Student: The target is a ferredoxin from Sphingobacterium, with this sequence: MILNANKLVAMKVRQVLIFKSSVKTKDKKNFLMQLVKTHLPQVQDATVDLDDEDAIFRFETEECCVDYLTNFLRSYGIQVDFLDRFVVA

The starting antibody Fv is: VH: QVQLVQSGAEVKKPGSSVKVSCKASGGSLDWQFNSWVRQAPGQGLEWMGWIAPKEELENYAQKFQGRVIITADESSNTAYMELNSLKSEDTAVYYCAKAPGEPDDDDDFPPGLAPAIWGQGTMVTVSS VL: DIVLTQTPLSLPVSLGDQASISCRSSQSLKDYNGKTFIHWYLQKPGQSPKLLIYKVSNRASGVPDRFSGSGSGTDFTLKISRVEAEDLGVYFCSQEGPFPKITFGAGTKLELK

Structure prediction before any mutation:
Amino acid sequence: MILNANKLVAMKVRQVLIFKSSVKTKDKKNFLMQLVKTHLPQVQDATVDLDDEDAIFRFETEECCVDYLTNFLRSYGIQVDFLDRFVVA
Amino acid sequence: QVQLVQSGAEVKKPGSSVKVSCKASGGSLDWQFNSWVRQAPGQGLEWMGWIAPKEELENYAQKFQGRVIITADESSNTAYMELNSLKSEDTAVYYCAKAPGEPDDDDDFPPGLAPAIWGQGTMVTVSS
Amino acid sequence: DIVLTQTPLSLPVSLGDQASISCRSSQSLKDYNGKTFIHWYLQKPGQSPKLLIYKVSNRASGVPDRFSGSGSGTDFTLKISRVEAEDLGVYFCSQEGPFPKITFGAGTKLELK
């Protein structure tokens, strides 16, 4: 069976995305969470670990482009670098 | 209810700097997404940049990068815009503006950076 | 950079006319959640700009219902159903999305014939 590109895009898989971030303060964390709430509804269950050396930004999604999110956050001065992705059942 | 009151008009020589103040009255501001917008005589609106002081974030339009510094002093409830290395084409009215505070509902108020509260403007004239 | 193109640049009217002003963006203004951050301002002579419409179609507080906004994607319109004298001035559209740089259209001067 041959699936066209539109059907492949419609097959959504829930994933956890992990980023290293520049979010080192509570004020930057609150700002990031507000951006997610306001502009990025595809980003669910987001957290930032302020105690981690890399300030790990972790969230769940079914349709997130790593490059788009990276560029979006960097445009606000929030540096993020993609580390890893896991599929969730 | 909050009003933005800017400092008075200034006349400057080319190569000098200007620092315009913007004081909030009728309430305290955290100055998040304080924007500065200028308008040359007879021309349209040109965004210069915004700041988020608590988050230590800023974004300047490319045209002004390296010449403009926007700051805020929350203790005096005042924001500032400094423009360096002035040229005659910098002659304009400079507006201080603030995005609204946290919205009660996304549909009731524009979220994000949209300037909603504007100062009265400060004329800066650059001439020999 | 996102460019906003307003048409017309000058719109002569008689009082009581319907007026329509167009704003076209060089690319889609929708963010991931489908929200569109295009806004309309009125600047009367000698005054600061005043927010009229935010997020395409929402009237700001105190703005009469004769003002309406519409559009999607790249094409947006401000309409005034019956122009009154206090509506005269320059109208600007602006955008802030999907990235946090603000740009303005060149403006449309609404003026009496």

Tutor: Every structure and binding effect we discuss is computed rather than measured.

Student: Numbering sequentially along each chain, take leucine in place of HC Pro111 and arginine in place of LC Pro100. The HC proline has no steady target contact, while the LC one rests against target Ser75 and Tyr76. How does this variant stack up against the start, our reference?

Tutor: Far behind it on predicted binding, with no reliable placement on the target. A long, charged arginine may crowd that helical surface, but the two edits can't be separated.

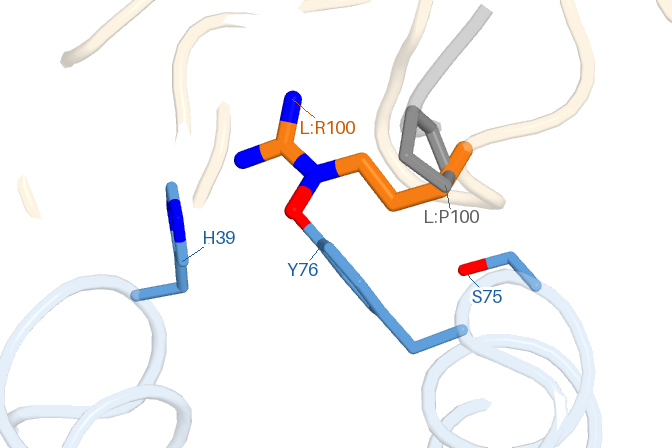
Arginine in place of LC Pro100 near target His39, Ser75 and Tyr76, with the old side chain gray, the new one orange and target residues blue. The close-ups each come from a single predicted structure, whose polar contacts are dashed; some don't hold up in repeat predictions, and the text doesn't count them.

Student: HC Pro110, in CDR-H3, also lacks steady contact. Is aspartate in its place harmful or helpful?

Tutor: Very harmful, the predictions suggest, and the binding geometry becomes uncertain. Contacts don't explain it. Proline restricts the backbone, so it may shape this already acidic loop.

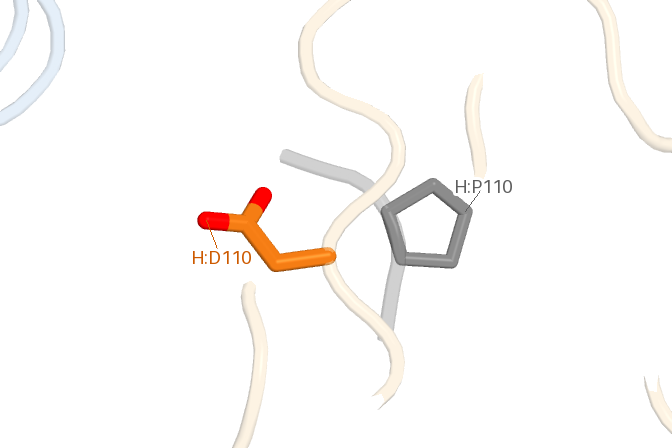
Aspartate in place of HC Pro110, with no target residue close enough to draw.

Student: Would arginine in place of HC Phe109, another residue without steady contact, bind weaker or stronger?

Tutor: Weaker, by prediction, with no dependable pose. Perhaps the ring supports the loop, or a positive charge sits poorly near target Lys37.

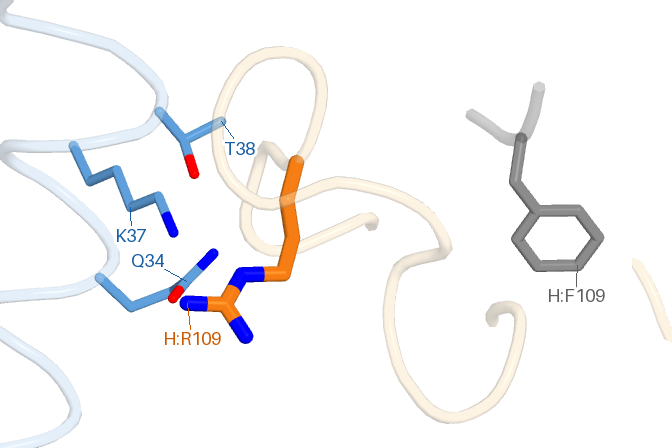
Arginine in place of HC Phe109, laid onto the reference pose near target Gln34, Lys37 and Thr38.

Student: What's the binding outcome of isoleucine alone in place of LC Pro100, against target Ser75 and Tyr76?

Tutor: A large predicted reduction, and the variant can't be placed with confidence. Isoleucine is nonpolar too, so I infer that its branched bulk is too much for this spot in CDR-L3.

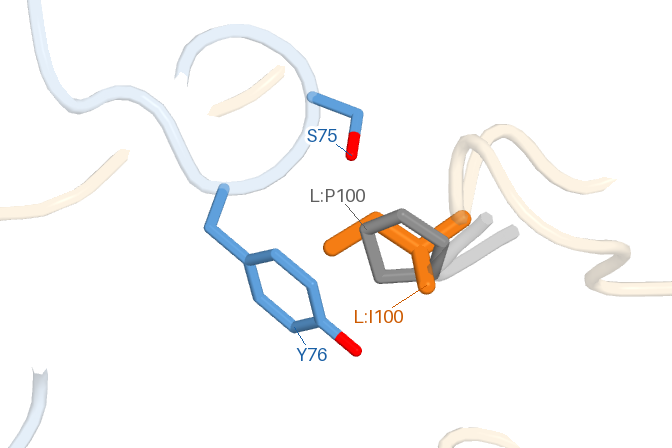
Isoleucine in place of LC Pro100 beside target Ser75 and Tyr76.

Student: HC Phe33 touches target Phe31, and LC Phe99 lies along target Tyr68, Asn71, Phe72 and Ser75. Would methionine in place of HC Phe33 with arginine in place of LC Phe99 improve our hit?

Tutor: No, a large predicted setback, without a settled pose. The pair removes ring-to-ring packing and puts a charge by an aromatic patch. Either could matter.

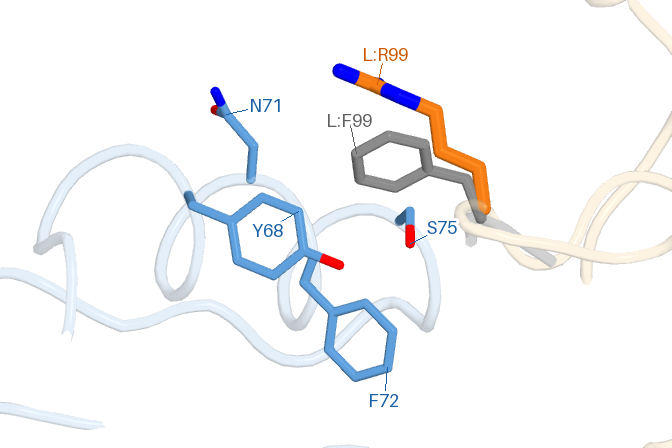
Arginine in place of LC Phe99, laid onto the reference pose near target Tyr68, Asn71, Phe72 and Ser75.

Student: How does isoleucine alone in place of HC Phe33, the partner of target Phe31, compare with the reference?

Tutor: It falls behind in the predictions, and its placement is uncertain. A flat ring probably meets target Phe31 better than an aliphatic side chain can.

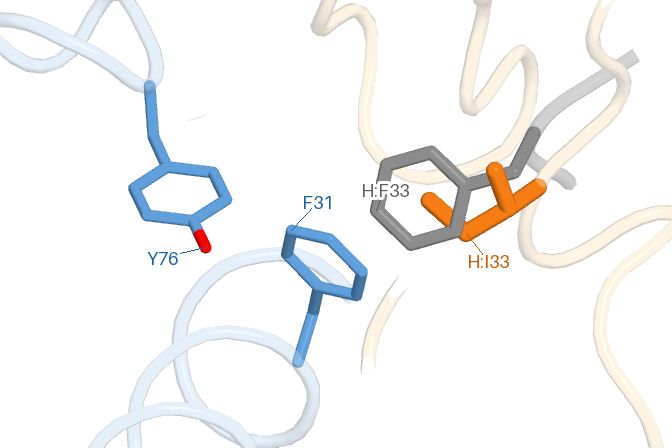
Isoleucine in place of HC Phe33 near target Phe31 and Tyr76.

Student: Is leucine in place of LC Phe99, along the helix bearing target Tyr68 and Phe72, harmful or helpful?

Tutor: Harmful, apparently: predicted binding drops and no clear pose emerges. Leucine may still take up room against the helix without reproducing the ring's fit.

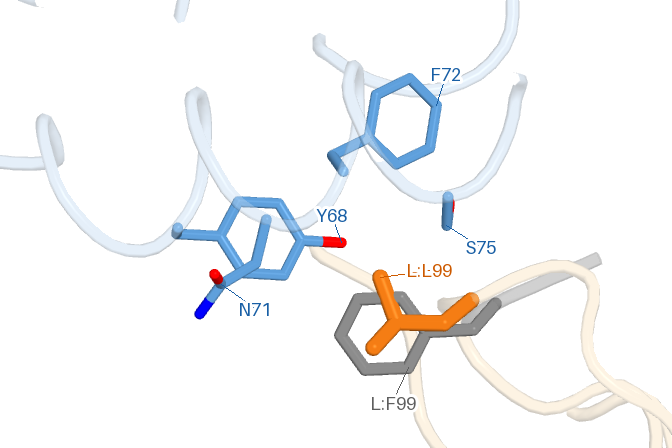
Leucine in place of LC Phe99 beside target Tyr68, Asn71, Phe72 and Ser75.

Student: Combine that edit with leucine in place of HC Glu55, which touches target Asp27, Lys28 and Phe31. Weaker than the reference, or stronger?

Tutor: Weaker is the expectation, again with uncertain geometry. The LC edit is unfavorable alone, so this says little about HC Glu55, except that leucine there doesn't rescue it.

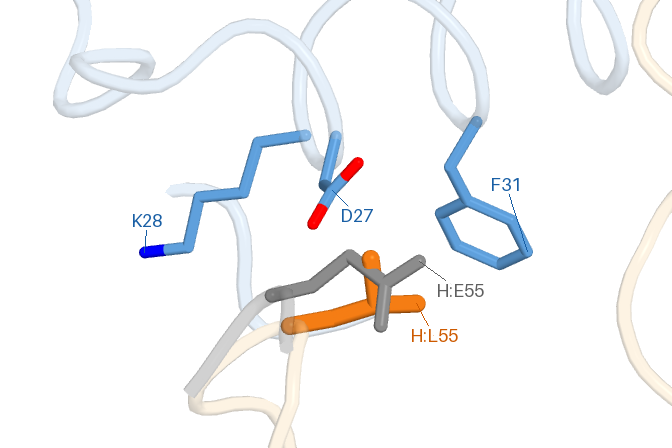
Leucine in place of HC Glu55 near target Asp27, Lys28 and Phe31.

Student: LC Pro98 only grazes target Tyr68 and Phe72. What's the outcome of valine in its place, plus glutamate in place of LC Pro100, by target Ser75 and Tyr76?

Tutor: A large reduction in computed binding, with no trustworthy pose. Losing both prolines may loosen CDR-L3, or glutamate may be too big and polar beside target Tyr76.

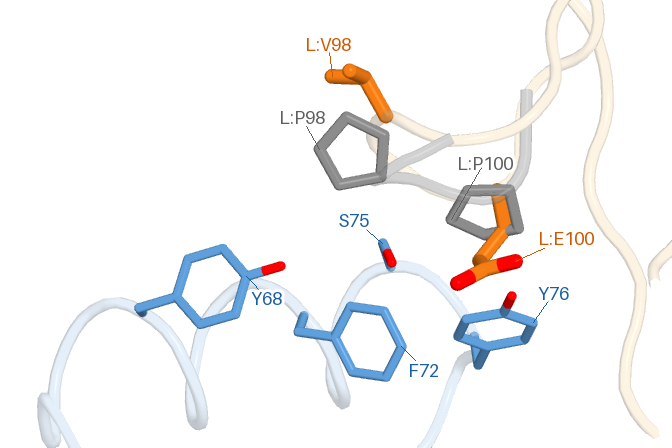
Glutamate in place of LC Pro100 and valine in place of LC Pro98, laid onto the reference pose near target Tyr68, Phe72, Ser75 and Tyr76.

Student: In CDR-L1, LC Tyr32 contacts target Gln42 and Tyr68. LC Asn33 touches target Pro41 and hydrogen-bonds to the backbone of target Thr38. Would leucine in place of LC Tyr32 and valine in place of LC Asn33 improve things?

Tutor: No, it's a lateral change in the predictions, so the reference stays. Leucine meets target Leu40 and Tyr68, while valine keeps target Pro41 but loses the hydrogen bond. Nonpolar packing may offset that loss.

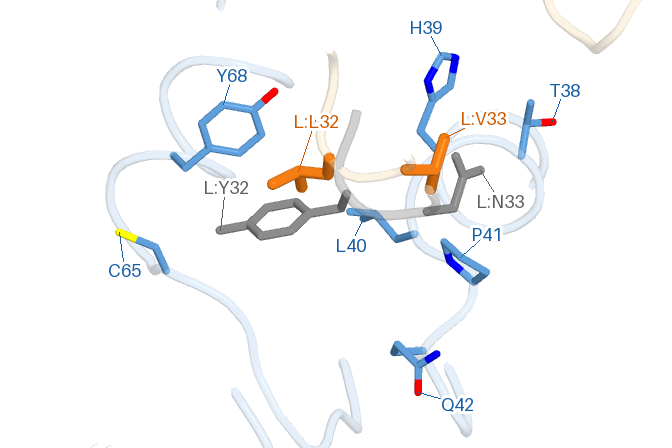
Leucine in place of LC Tyr32 and valine in place of LC Asn33 near target Thr38, Leu40, Pro41, Gln42 and Tyr68.

Student: How does tyrosine in place of HC Glu55, with alanine in place of LC Pro100, stack up? The old residues touch target Asp27, Lys28 and Phe31, and target Ser75 and Tyr76, respectively.

Tutor: Roughly level in predicted binding, so neither is kept. Tyrosine retains only target Phe31, and HC Lys54 loses target Asp27. Alanine keeps both of proline's partners, and the backbones of HC Phe109 and LC Phe99 gain hydrogen bonds to target Thr38 and Ser75, respectively. I infer that smallness matters more at LC position 100 than proline itself.

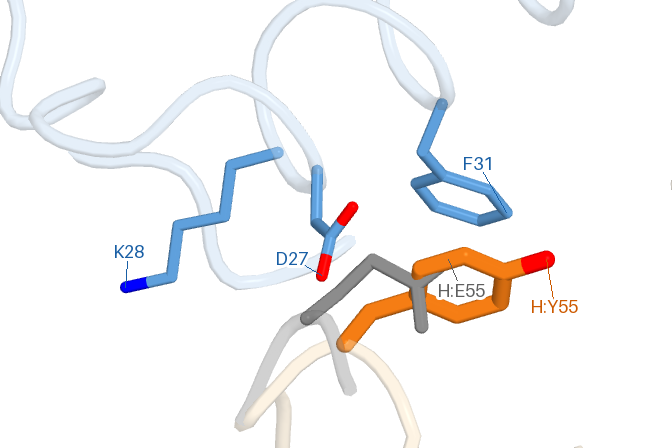
Tyrosine in place of HC Glu55 near target Asp27, Lys28 and Phe31.

Student: Take valine in place of HC Leu113, which just brushes target Tyr76, and methionine in place of LC Pro100, against target Ser75 and Tyr76. Harmful or helpful?

Tutor: Very harmful, as modelled, and the pose is unreliable. That fits limited room at LC position 100, though the valine may contribute.

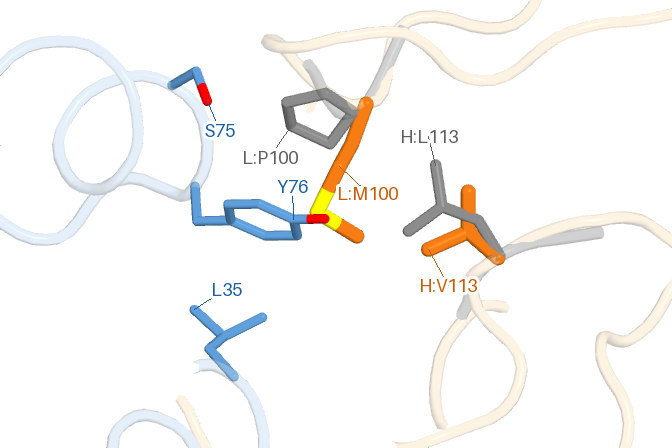
Methionine in place of LC Pro100 and valine in place of HC Leu113, laid onto the reference pose near target Leu35, Ser75 and Tyr76.

Student: LC Tyr32 and LC Phe99 both touch target Tyr68, among other residues. With threonine in place of the first and glutamine in place of the second, is binding weaker or stronger?

Tutor: Much weaker, by prediction, with no convincing placement. Polar side chains replace both rings around target Tyr68, which may cost nonpolar packing, but neither edit is isolated.

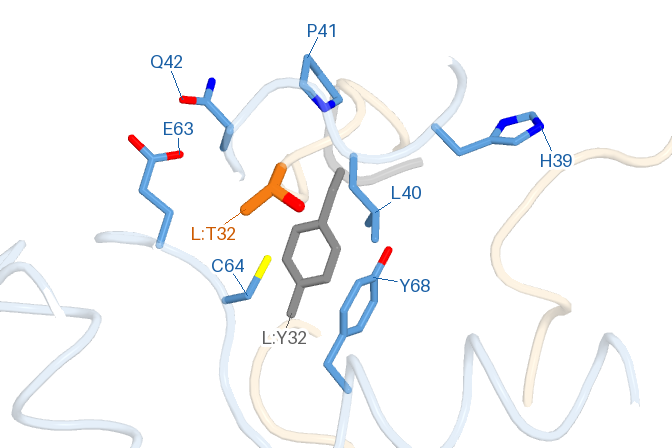
Threonine in place of LC Tyr32 near target Leu40, Pro41, Gln42 and Tyr68.

Student: What's the outcome of glutamine in place of HC Pro100, which has no steady contact, and glycine in place of LC Phe99, along target Tyr68, Asn71, Phe72 and Ser75?

Tutor: A predicted improvement, and this pair becomes the reference. The glutamine has no steady contact either. The ring's packing disappears, but the backbones of LC Gly99 and LC Pro98 hydrogen-bond to target Tyr76, and HC Gln32 bonds to target Gln34. Glycine may let the loop settle as leucine, glutamine and arginine cannot, though the HC edit could share the credit.

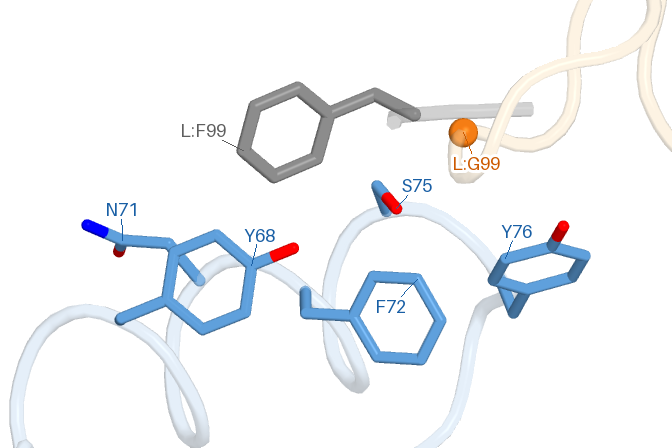
Glycine in place of LC Phe99 near target Tyr68, Asn71, Phe72, Ser75 and Tyr76.

Student: Would methionine in place of HC Pro111, which still lacks steady contact, improve on that reference?

Tutor: Yes, a large predicted improvement, and it is carried forward. Methionine makes no steady contact itself. Elsewhere, HC Leu57 reaches target Lys28, HC Asp108 meets target Lys37, and LC Asn33 hydrogen-bonds to the backbone of target Leu40. Meanwhile HC Gln32 loses target Gln34, LC Tyr32 loses target Gln42, and LC Asn33 loses target Pro41.

The effect looks indirect, perhaps a reshaping of CDR-H3. Leucine here came paired with arginine at LC position 100, so that result needn't conflict.

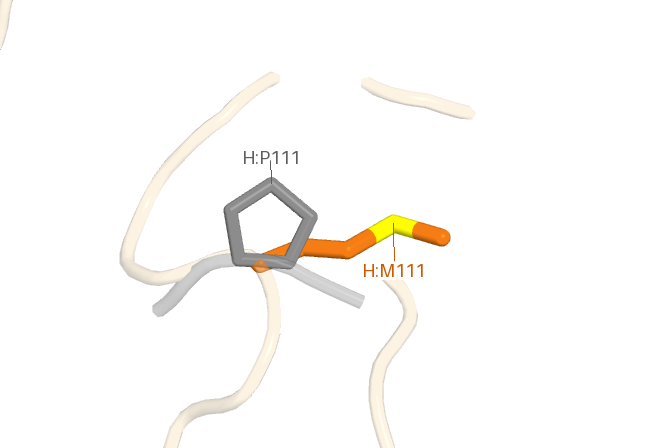
Methionine in place of HC Pro111, with no target residue close enough to draw.

Student: HC Leu57 now touches target Lys28, Phe31 and Gly77, and LC Tyr32 touches target Leu40, Pro41, Glu63, Cys64 and Tyr68. How does glycine in place of HC Leu57 with asparagine in place of LC Tyr32 compare?

Tutor: Far behind the reference in predicted binding, with no secure pose. Both edits shrink side chains that cover nonpolar surface, which probably explains it, though their shares are unknown.

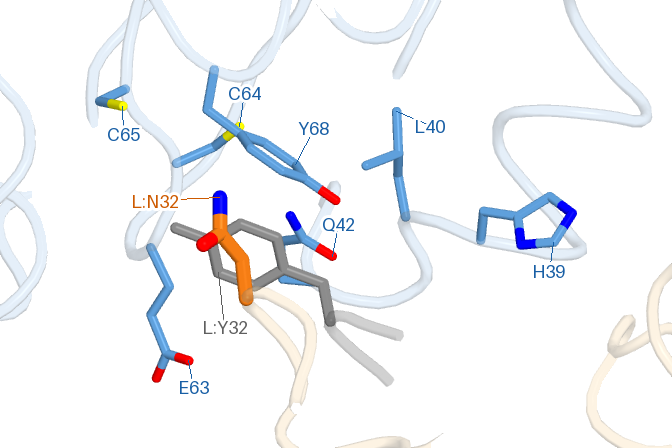
Asparagine in place of LC Tyr32 near target Leu40, Glu63, Cys64 and Tyr68.

Student: Which design comes out best overall?

Tutor: The one carrying HC Gln100, HC Met111 and LC Gly99. It has a confidently modelled interface and is predicted to bind far better than the start.

Its sequence is: VH: QVQLVQSGAEVKKPGSSVKVSCKASGGSLDWQFNSWVRQAPGQGLEWMGWIAPKEELENYAQKFQGRVIITADESSNTAYMELNSLKSEDTAVYYCAKAQGEPDDDDDFPMGLAPAIWGQGTMVTVSS VL: DIVLTQTPLSLPVSLGDQASISCRSSQSLKDYNGKTFIHWYLQKPGQSPKLLIYKVSNRASGVPDRFSGSGSGTDFTLKISRVEAEDLGVYFCSQEGPGPKITFGAGTKLELK

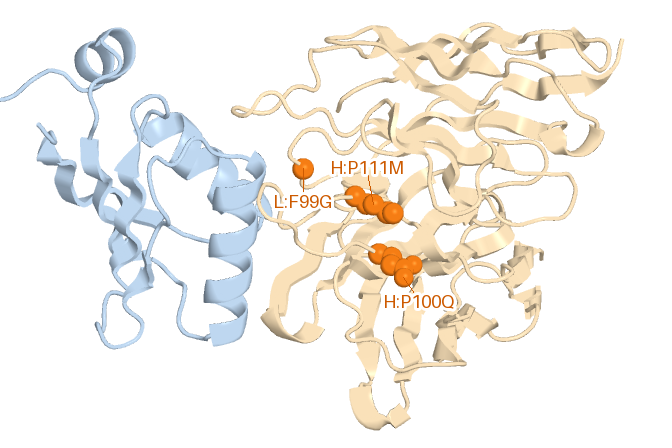
The final complex, with the target pale blue, the binder pale orange and side chains that differ from the start as orange spheres.

Student: So what does this target want from a binder?

Tutor: The predictions favor nonpolar cover for its helical aromatics. Target Phe31 takes a ring at HC position 33, with HC Leu57 alongside, and target Tyr76 takes HC Trp50. Near target Ser75 and Tyr76, they favor a compact CDR-L3, with proline or perhaps alanine at LC position 100. Glycine at LC position 99 is favored too, though seen only alongside HC Gln100.

Polar contacts complete the modelled interface. HC Asp108 forms a salt bridge with target Lys37, LC Asp31 hydrogen-bonds to target His39, and HC Asn59 bonds to the backbone of target Ser75. LC Asn33 and LC Lys35 bond to the backbone of target Thr38. Near target Leu40 and Tyr68, LC position 32 seems to suit a sizeable hydrophobic side chain, such as tyrosine or leucine.

In CDR-H3, the predictions favor methionine at HC position 111, while keeping HC Pro110 and HC Phe109, whose ring now lies against target Gln34, Leu35 and Thr38. They argue against bulk at LC position 100, against losing the ring of HC Phe33, and against assuming that a loop residue without target contacts is free to change.